# Shaping a nanobody against a PIN-family toxin

Our starting design is a 120-residue nanobody, modelled against a putative PIN-family toxin from a Mucilaginibacter toxin-antitoxin system. All structures and outcomes here come from computation, not from experiment.

Target (possibly a single domain): MTIVLDCNIWLSLAISRQTNFLYQLQKSGINVATCQDLFEELSNVLSRSKFKKYFSDVDIKNLLDIYNLITNTYHISKIERVVSDKKDNYLFALSKMAKADYFITGDKLLLQVNKYELTLMVTLSDFKKIVAANF

Starting nanobody: DVQLVESGGGLVQPGGSLRLSCAASGDIFFILEMGWYRQAPGKQRELVATITYSGSINYADSVKGRFTISRDNAKNTVYLQMNSLRPEDTAVYYCNAEQLEYSDEIEEYWGQGTLVTVSS

Co-folded model of the target and the binder:
Amino acid sequence: MTIVLDCNIWLSLAISRQTNFLYQLQKSGINVATCQDLFEELSNVLSRSKFKKYFSDVDIKNLLDIYNLITNTYHISKIERVVSDKKDNYLFALSKMAKADYFITGDKLLLQVNKYELTLMVTLSDFKKIVAANF
Amino acid sequence: DVQLVESGGGLVQPGGSLRLSCAASGDIFFILEMGWYRQAPGKQRELVATITYSGSINYADSVKGRFTISRDNAKNTVYLQMNSLRPEDTAVYYCNAEQLEYSDEIEEYWGQGTLVTVSS
């Protein structure tokens, strides 16, 4: 099983203290695909002063350590326009390159896409049910 | 958009108690923090109490030991138990929330307020 986690899903799991779910993905043999654009977005958000209230330096290091441990990096050469917000289109390109089964997001606009190539757009809640049913 | 709806305000005698509630609804993804602010006539809005998703709490000094903030993350609801109320607690109480948006921005939302009057 190959998945893509939206940047805000990484953040929400860290803030809600659910990083054990990320370790479960690795232990289950789930391929968590990533790319340079996603790493840059995540790193940029974690550096913002508005987020410092919710992330200590230890929290940031811990999240990035988990990210580096469990993800596999893909190199993306072409980003097609799937949605109007260009920041999200690299995630569709990543999903296609990695042949992801699921793209996990909370964004209603991305969920309305429903399916892109081989990839199903799902909420974190629905994805947790899928993991529980299959692992 | 996120909507915050306060309830539980009213008239109470000094030494009395009230419980405020505020429920969030609408385009909820992840509410990082909820809280209560108050504004008395002719005064600036002031912090009363805040609570994060993980349960970290901050109180204004003027309410410590009398007010208790709590949160139900599953219902996206914050509560303020106000005990030993004093006339100086008379104000409009506003619910506040900070949410992680789908865009990875943090946005702030305010309720319309609920009036608390402490008078004999």

Numbering runs sequentially along each chain, not by an antibody scheme.

The nanobody sits on a largely helical surface. In CDR1, F29, F30 and L32 cover a stretch from target N8 to S16 and reach target Y54, while Y53 of CDR2 leans on target S16. In CDR3, L100, D104 and I106 lie against a patch that includes target L11, V45 and F51. Binder D27, E33 and E105 form salt bridges with target K108, K53 and R48, respectively.

Each variant is built from, and compared with, the best design so far, the incumbent.

## 1. S54Q/Y102P

Does the S54Q/Y102P variant hold the target more tightly? The prediction is yes. In CDR2, serine only grazes target R17, whereas the longer glutamine hydrogen-bonds to the backbone of target I15 and Y54. Proline keeps position 102's backbone hydrogen bond to target N8 and its contact with D107, adds G106, and may stiffen CDR3. Either could be responsible, and both are carried forward.

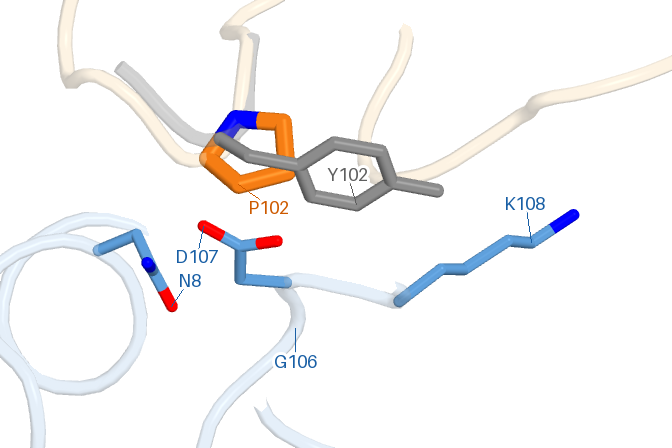
Y102P beside target N8, G106, D107 and K108, with the old side chain gray, the new one orange and target residues blue. Here and below, any dashes link polar atoms that lie close in one sampled model; the text counts only contacts that most of the models share.

## 2. L32R

Is predicted binding impaired by L32R? Yes, severely. The leucine rests against target I15 and Y54; with arginine, the model cannot place the nanobody reliably. A long, charged side chain probably suits this hydrophobic spot poorly.

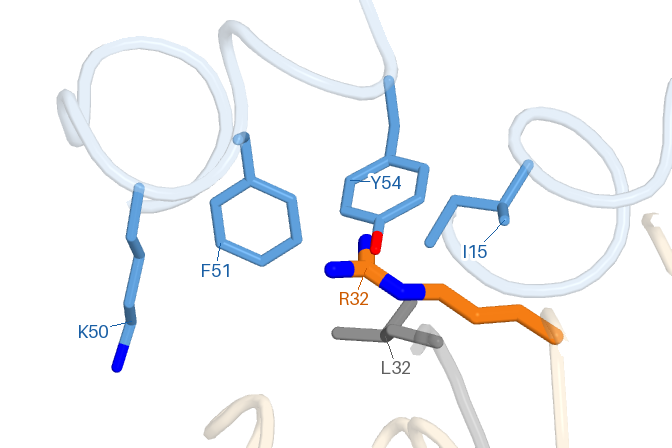
L32R with target I15, K50, F51 and Y54.

## 3. Y53W/L100A

Is Y53W/L100A a stronger binder than the incumbent? No, it is predicted to be far weaker, and no dependable arrangement emerges. Binder Y53 lies against target S16, and L100 against target L11 and F51. Tryptophan might crowd the first site, or alanine leave a hollow at the second; we cannot separate the two.

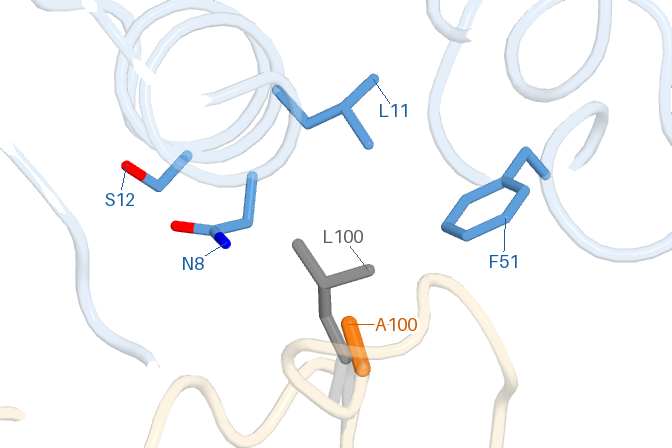
L100A with target N8, L11, S12 and F51.

## 4. E33P

Does the E33P variant grip more tightly? Seemingly not; its modelled grip loosens sharply. Proline still touches target Y54 but cannot replace the glutamate's salt bridge to target K53. The missing charge is a plausible cause, though proline may also distort the CDR1 backbone.

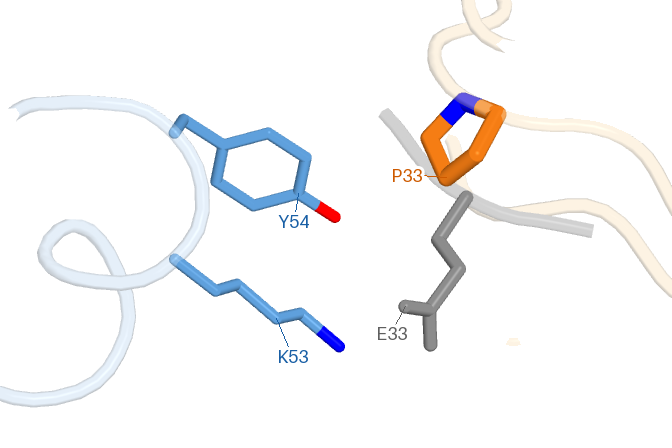
E33P with target K53 and Y54.

## 5. L32D

Does L32D impair binding? Yes, badly, according to the prediction. As with arginine, the complex has no convincing pose once the leucine against target I15 and Y54 is gone. Since both charges fare so poorly, the site appears to need a nonpolar side chain.

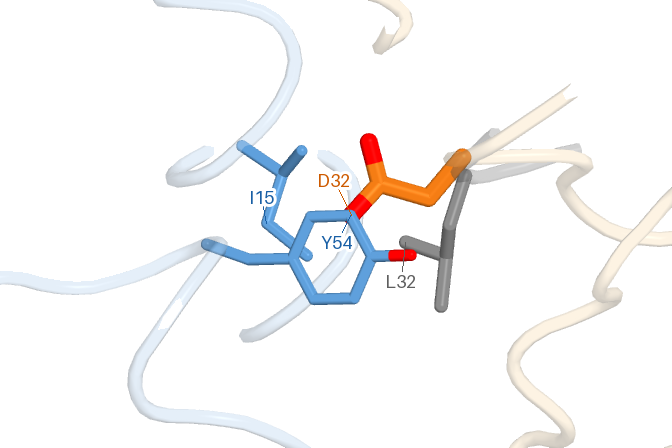
L32D, laid onto the earlier design's pose, with target I15 and Y54.

## 6. D104I

Is D104I predicted to bind more strongly than the incumbent? Yes, more strongly. The aspartate has hydrogen bonds with target N8 and R48, but it sits by hydrophobic L11 and V45 and close to the like charge of E41. Isoleucine gives up those bonds and nestles against target N8, L11, E41 and V45. Relieving repulsion and burying a hydrocarbon side chain apparently outweigh the loss. D104I joins the incumbent.

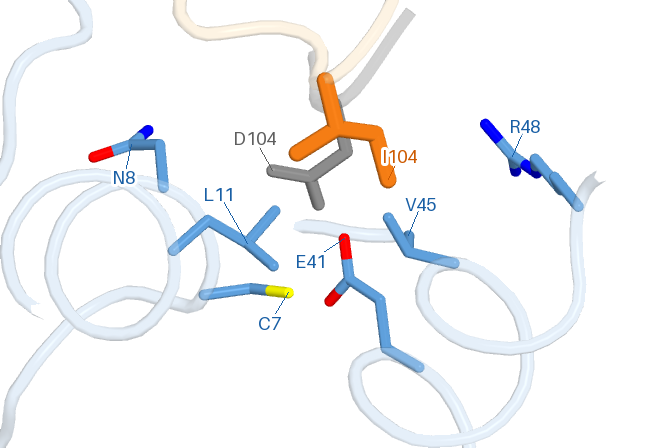
D104I with target C7, N8, L11, E41, V45 and R48.

## 7. D27Y/E105L

Does D27Y/E105L hold on more tightly? Seemingly not; the computed grip loosens. Tyrosine trades the salt bridge with target K108 for packing there and hydrogen bonds to the backbone of target G106 and K108. Leucine hardly reaches target R48, the glutamate's former partner. The new contacts seem not to repay the lost charge pairing, though either change could be the costly one.

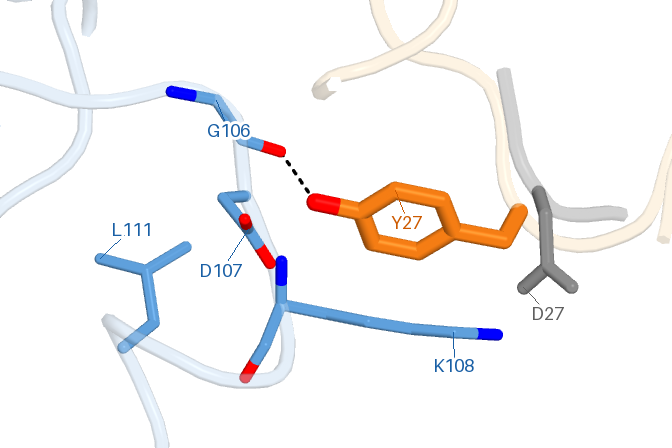
D27Y with target G106, D107, K108 and L111.

## 8. E33L/P102Y

Is binding impaired by E33L/P102Y? Yes, in the model it is. Leucine loses the salt bridge to target K53 and only brushes target Y54. The restored tyrosine keeps the hydrogen bond to target N8 but loses G106. Elsewhere, binder E98 and E105 gain salt bridges to target K53 and K50, evidently without making up the difference. The cost cannot be pinned on one change.

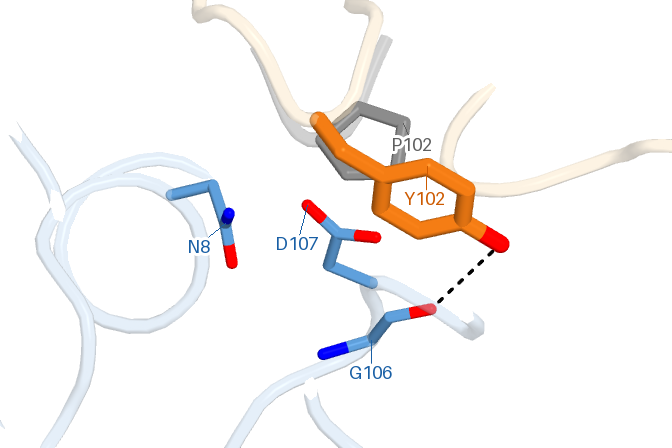
P102Y with target N8, G106 and D107.

## 9. L32R/I106T

Is L32R/I106T a stronger binder than the incumbent? No, it is expected to be much weaker, with no trustworthy placement on the target. It removes the leucine by target I15 and Y54 and the isoleucine by target K50 and F51. L32R alone has already had this effect, so we learn little about threonine.

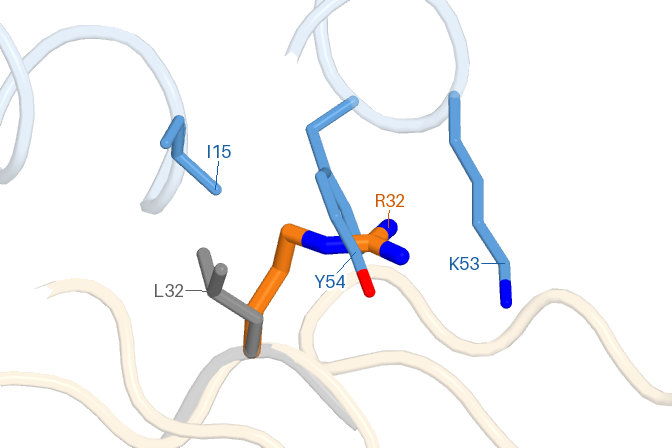
L32R, laid onto the earlier design's pose, with target I15, K53 and Y54.

## 10. F30I

Does the F30I variant take a tighter hold? The model says yes. Phenylalanine spans target S12, I15 and S16, while isoleucine touches only I15. Meanwhile, binder Y53 gains contact with target I15, and binder Q54 a hydrogen bond to target R17. Perhaps the smaller side chain lets CDR2 settle into a better fit. F30I is carried forward.

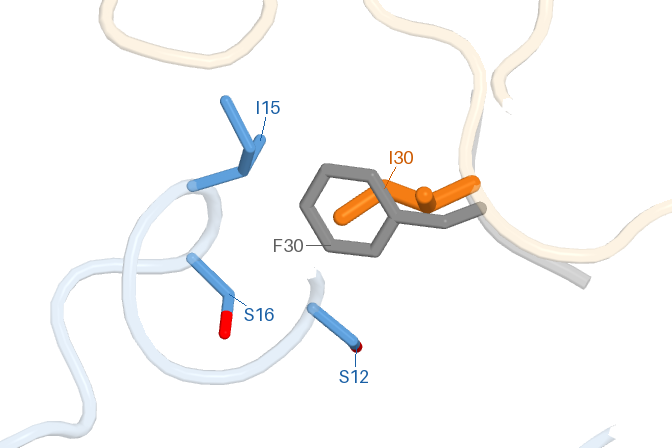
F30I with target S12, I15 and S16.

## 11. Q54G/I106D

Does Q54G/I106D impair predicted binding? Yes, greatly. Glycine abandons the glutamine's hydrogen bonds to target R17 and the I15 backbone. Aspartate gains a salt bridge to target K50 but loses the isoleucine's contact with target F51 and Y54, and binder E33 and E98 also lose hold of that tyrosine. The new charge pair seems poor compensation for these combined losses.

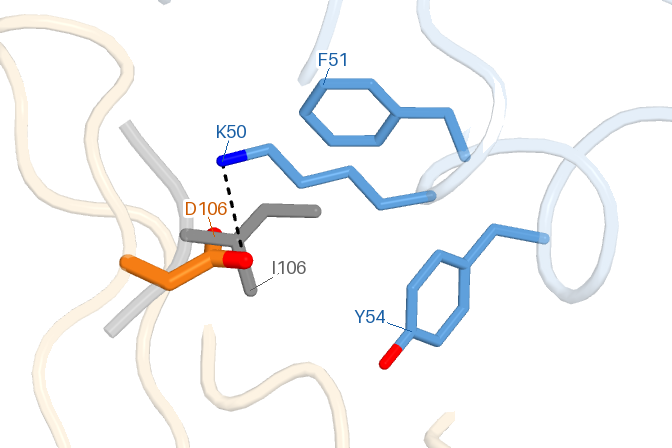
I106D with target K50, F51 and Y54.

## 12. T52I

Is T52I a stronger binder than the incumbent? No, the two are predicted to be about equivalent. Threonine skims target Y54, while isoleucine presses against both it and target K53. Binder Q54, however, swaps its hydrogen bond to target R17 for one to the target Y54 backbone. Gains and losses may cancel, and T52 stays.

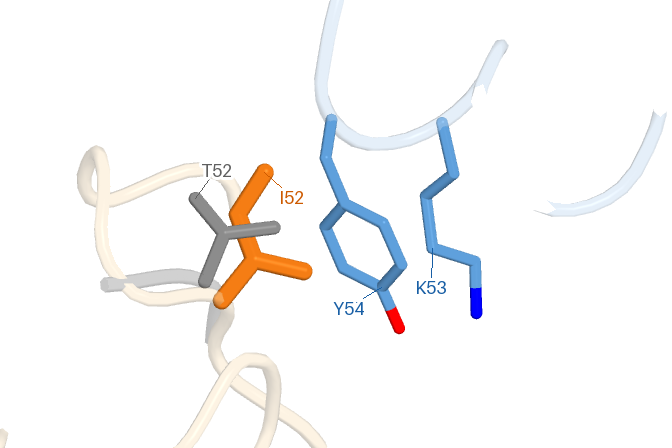
T52I with target K53 and Y54.

## 13. L32F/I104L

Does L32F/I104L grip the target more tightly? Seemingly not; its predicted hold slackens. Phenylalanine meets the same target I15 and Y54 as leucine. At 104, leucine loses target L11 but gains C7 and a backbone hydrogen bond to R48. The contacts offer no clear explanation, although shape may matter as well as hydrophobicity at one or both sites.

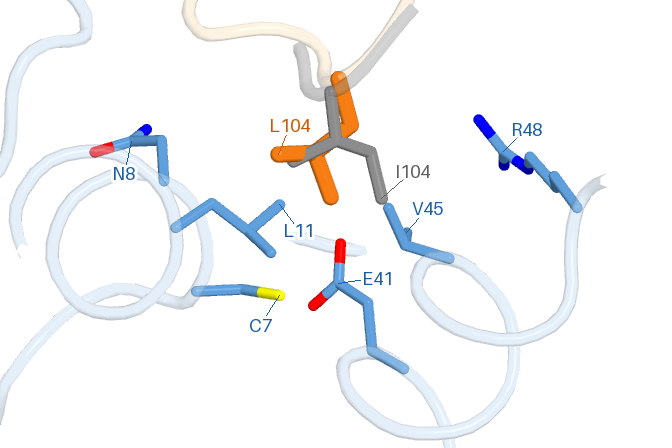
I104L with target C7, N8, L11, E41, V45 and R48.

## 14. P102D

Is binding impaired by P102D? Yes, the computed loss is large. The backbone hydrogen bond to target N8 survives, but contact with G106 goes, and a carboxylate now sits beside target D107. Repulsion is a likely cause, perhaps compounded by losing proline's rigidity.

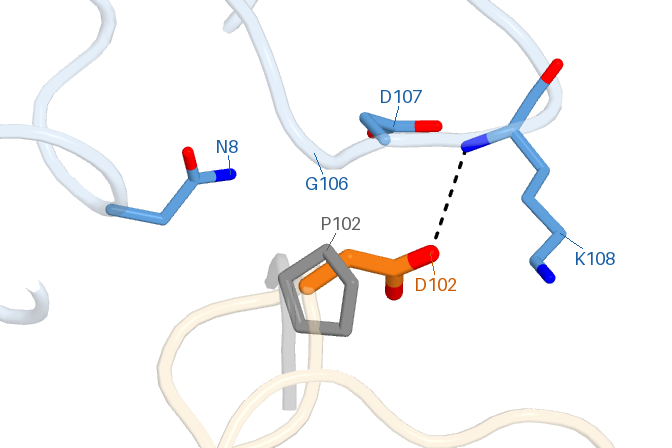
P102D with target N8, G106, D107 and K108.

## 15. D27N/I106V

Is D27N/I106V predicted to outdo the incumbent? No, it is roughly equivalent. Asparagine touches target K108 without a salt bridge, and the shorter valine keeps target K50 and F51 but misses Y54. This suggests that neither lost contact is essential. The incumbent stands.

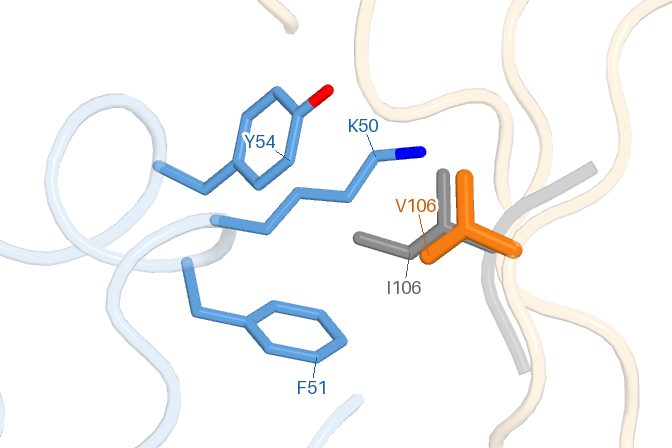
I106V with target K50, F51 and Y54.

## 16. Q54W/S103Q

Does the Q54W/S103Q variant hold on more tightly? Seemingly not; its modelled grip is far looser. Tryptophan keeps the hydrogen bond to the target I15 backbone and spreads over I15, S16 and R17, but loses the hydrogen bond to R17. Position 103 merely shifts from a faint touch on target K87 to one on D107. The bulky ring may be at fault, though it is not tested alone.

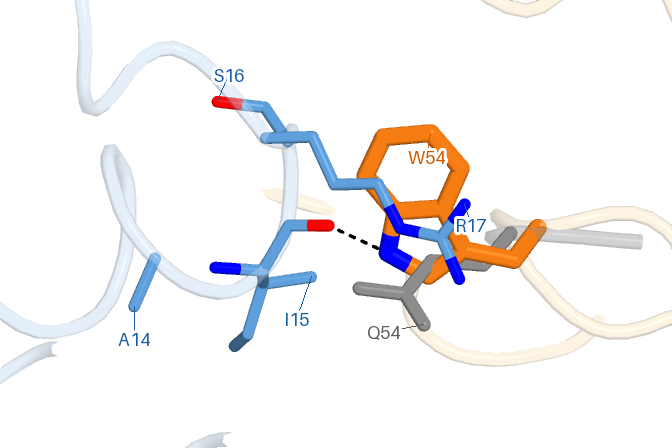
Q54W with target A14, I15, S16 and R17.

## 17. E33D/I104V

Does E33D/I104V impair binding? Yes, the prediction is for a steep drop. Aspartate retains the salt bridge to target K53 and the contact with target Y54. Valine keeps target N8, L11 and V45, exchanging E41 for C7. Each side chain is a carbon shorter and may fit less snugly, but the contacts do not explain so large a loss.

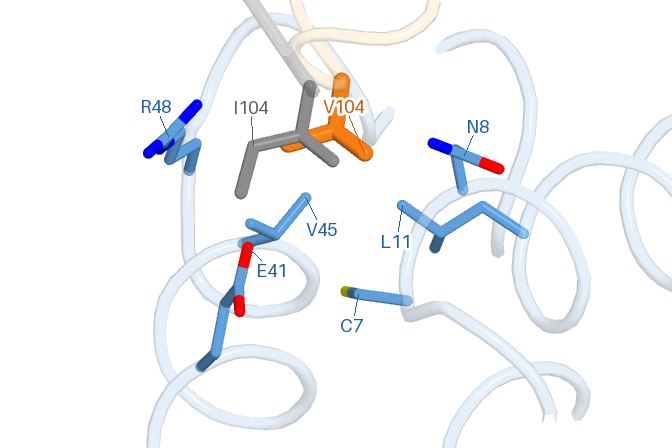
I104V with target C7, N8, L11, E41, V45 and R48.

## 18. D27Y/F29E

Is D27Y/F29E a stronger binder than the incumbent? No, it is modelled as weaker. Tyrosine lies against target G106 and K108 without the salt bridge. Glutamate only skirts target N8, I9, S12 and G106, which phenylalanine covers, and binder P102 loses its hydrogen bond to target N8. Losing the aromatic ring plausibly hurts, but D27Y may contribute too.

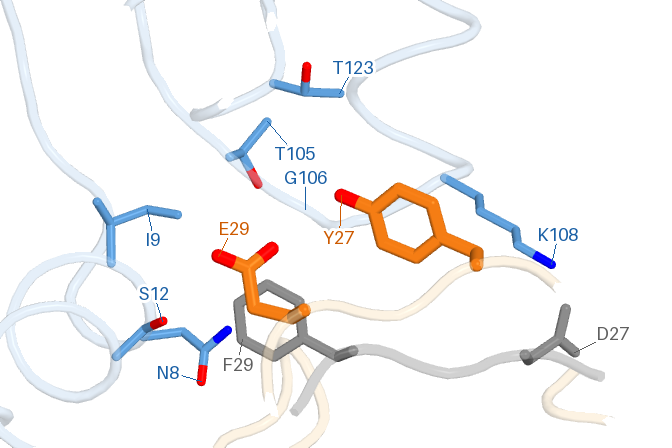
F29E and D27Y with target N8, I9, S12, T105, G106, K108 and T123.

## The resulting design

The best design overall is variant 10, carrying F30I/S54Q/Y102P/D104I. Its interface is modelled with confidence, and it is predicted to bind far better than the start.

Final nanobody: DVQLVESGGGLVQPGGSLRLSCAASGDIFIILEMGWYRQAPGKQRELVATITYQGSINYADSVKGRFTISRDNAKNTVYLQMNSLRPEDTAVYYCNAEQLEPSIEIEEYWGQGTLVTVSS

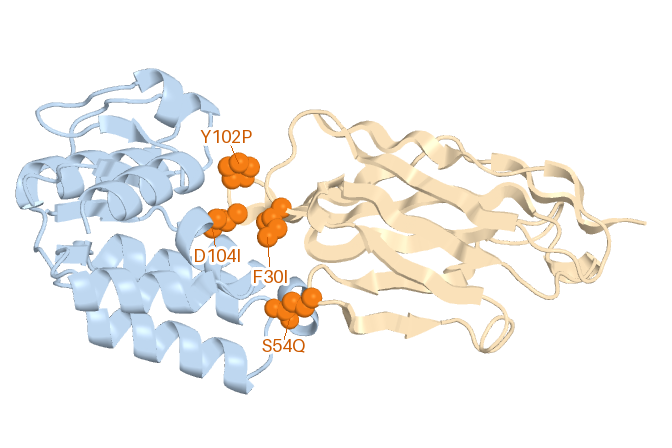
The whole final complex, with the target pale blue, the binder pale orange and side chains that differ from the start as orange spheres.

## What this target wants from a binder

The predictions favor a hydrophobic center built from well-fitting side chains. The clearest cases are leucine at binder position 32, against target I15 and Y54; isoleucine at 104, by target L11, E41 and V45; and isoleucine over phenylalanine at 30. Binder F29, Y53, L100 and I106 complete the packing, though they are changed only in pairs, and valine appears tolerable at 106.

Around this center, the models favor glutamate at binder 33, facing target K53, and the pairing of glutamine at 54 with proline at 102. Binder E98 and E105 add salt bridges along target R48, K50 and K53, while the charge of binder D27 looks dispensable.

They disfavor either charge at 32, proline at 33, and acidic side chains at 102 or 104, where the target presents acids of its own. Even conservative changes can be costly in combination, and extra contacts alone do not promise stronger predicted binding.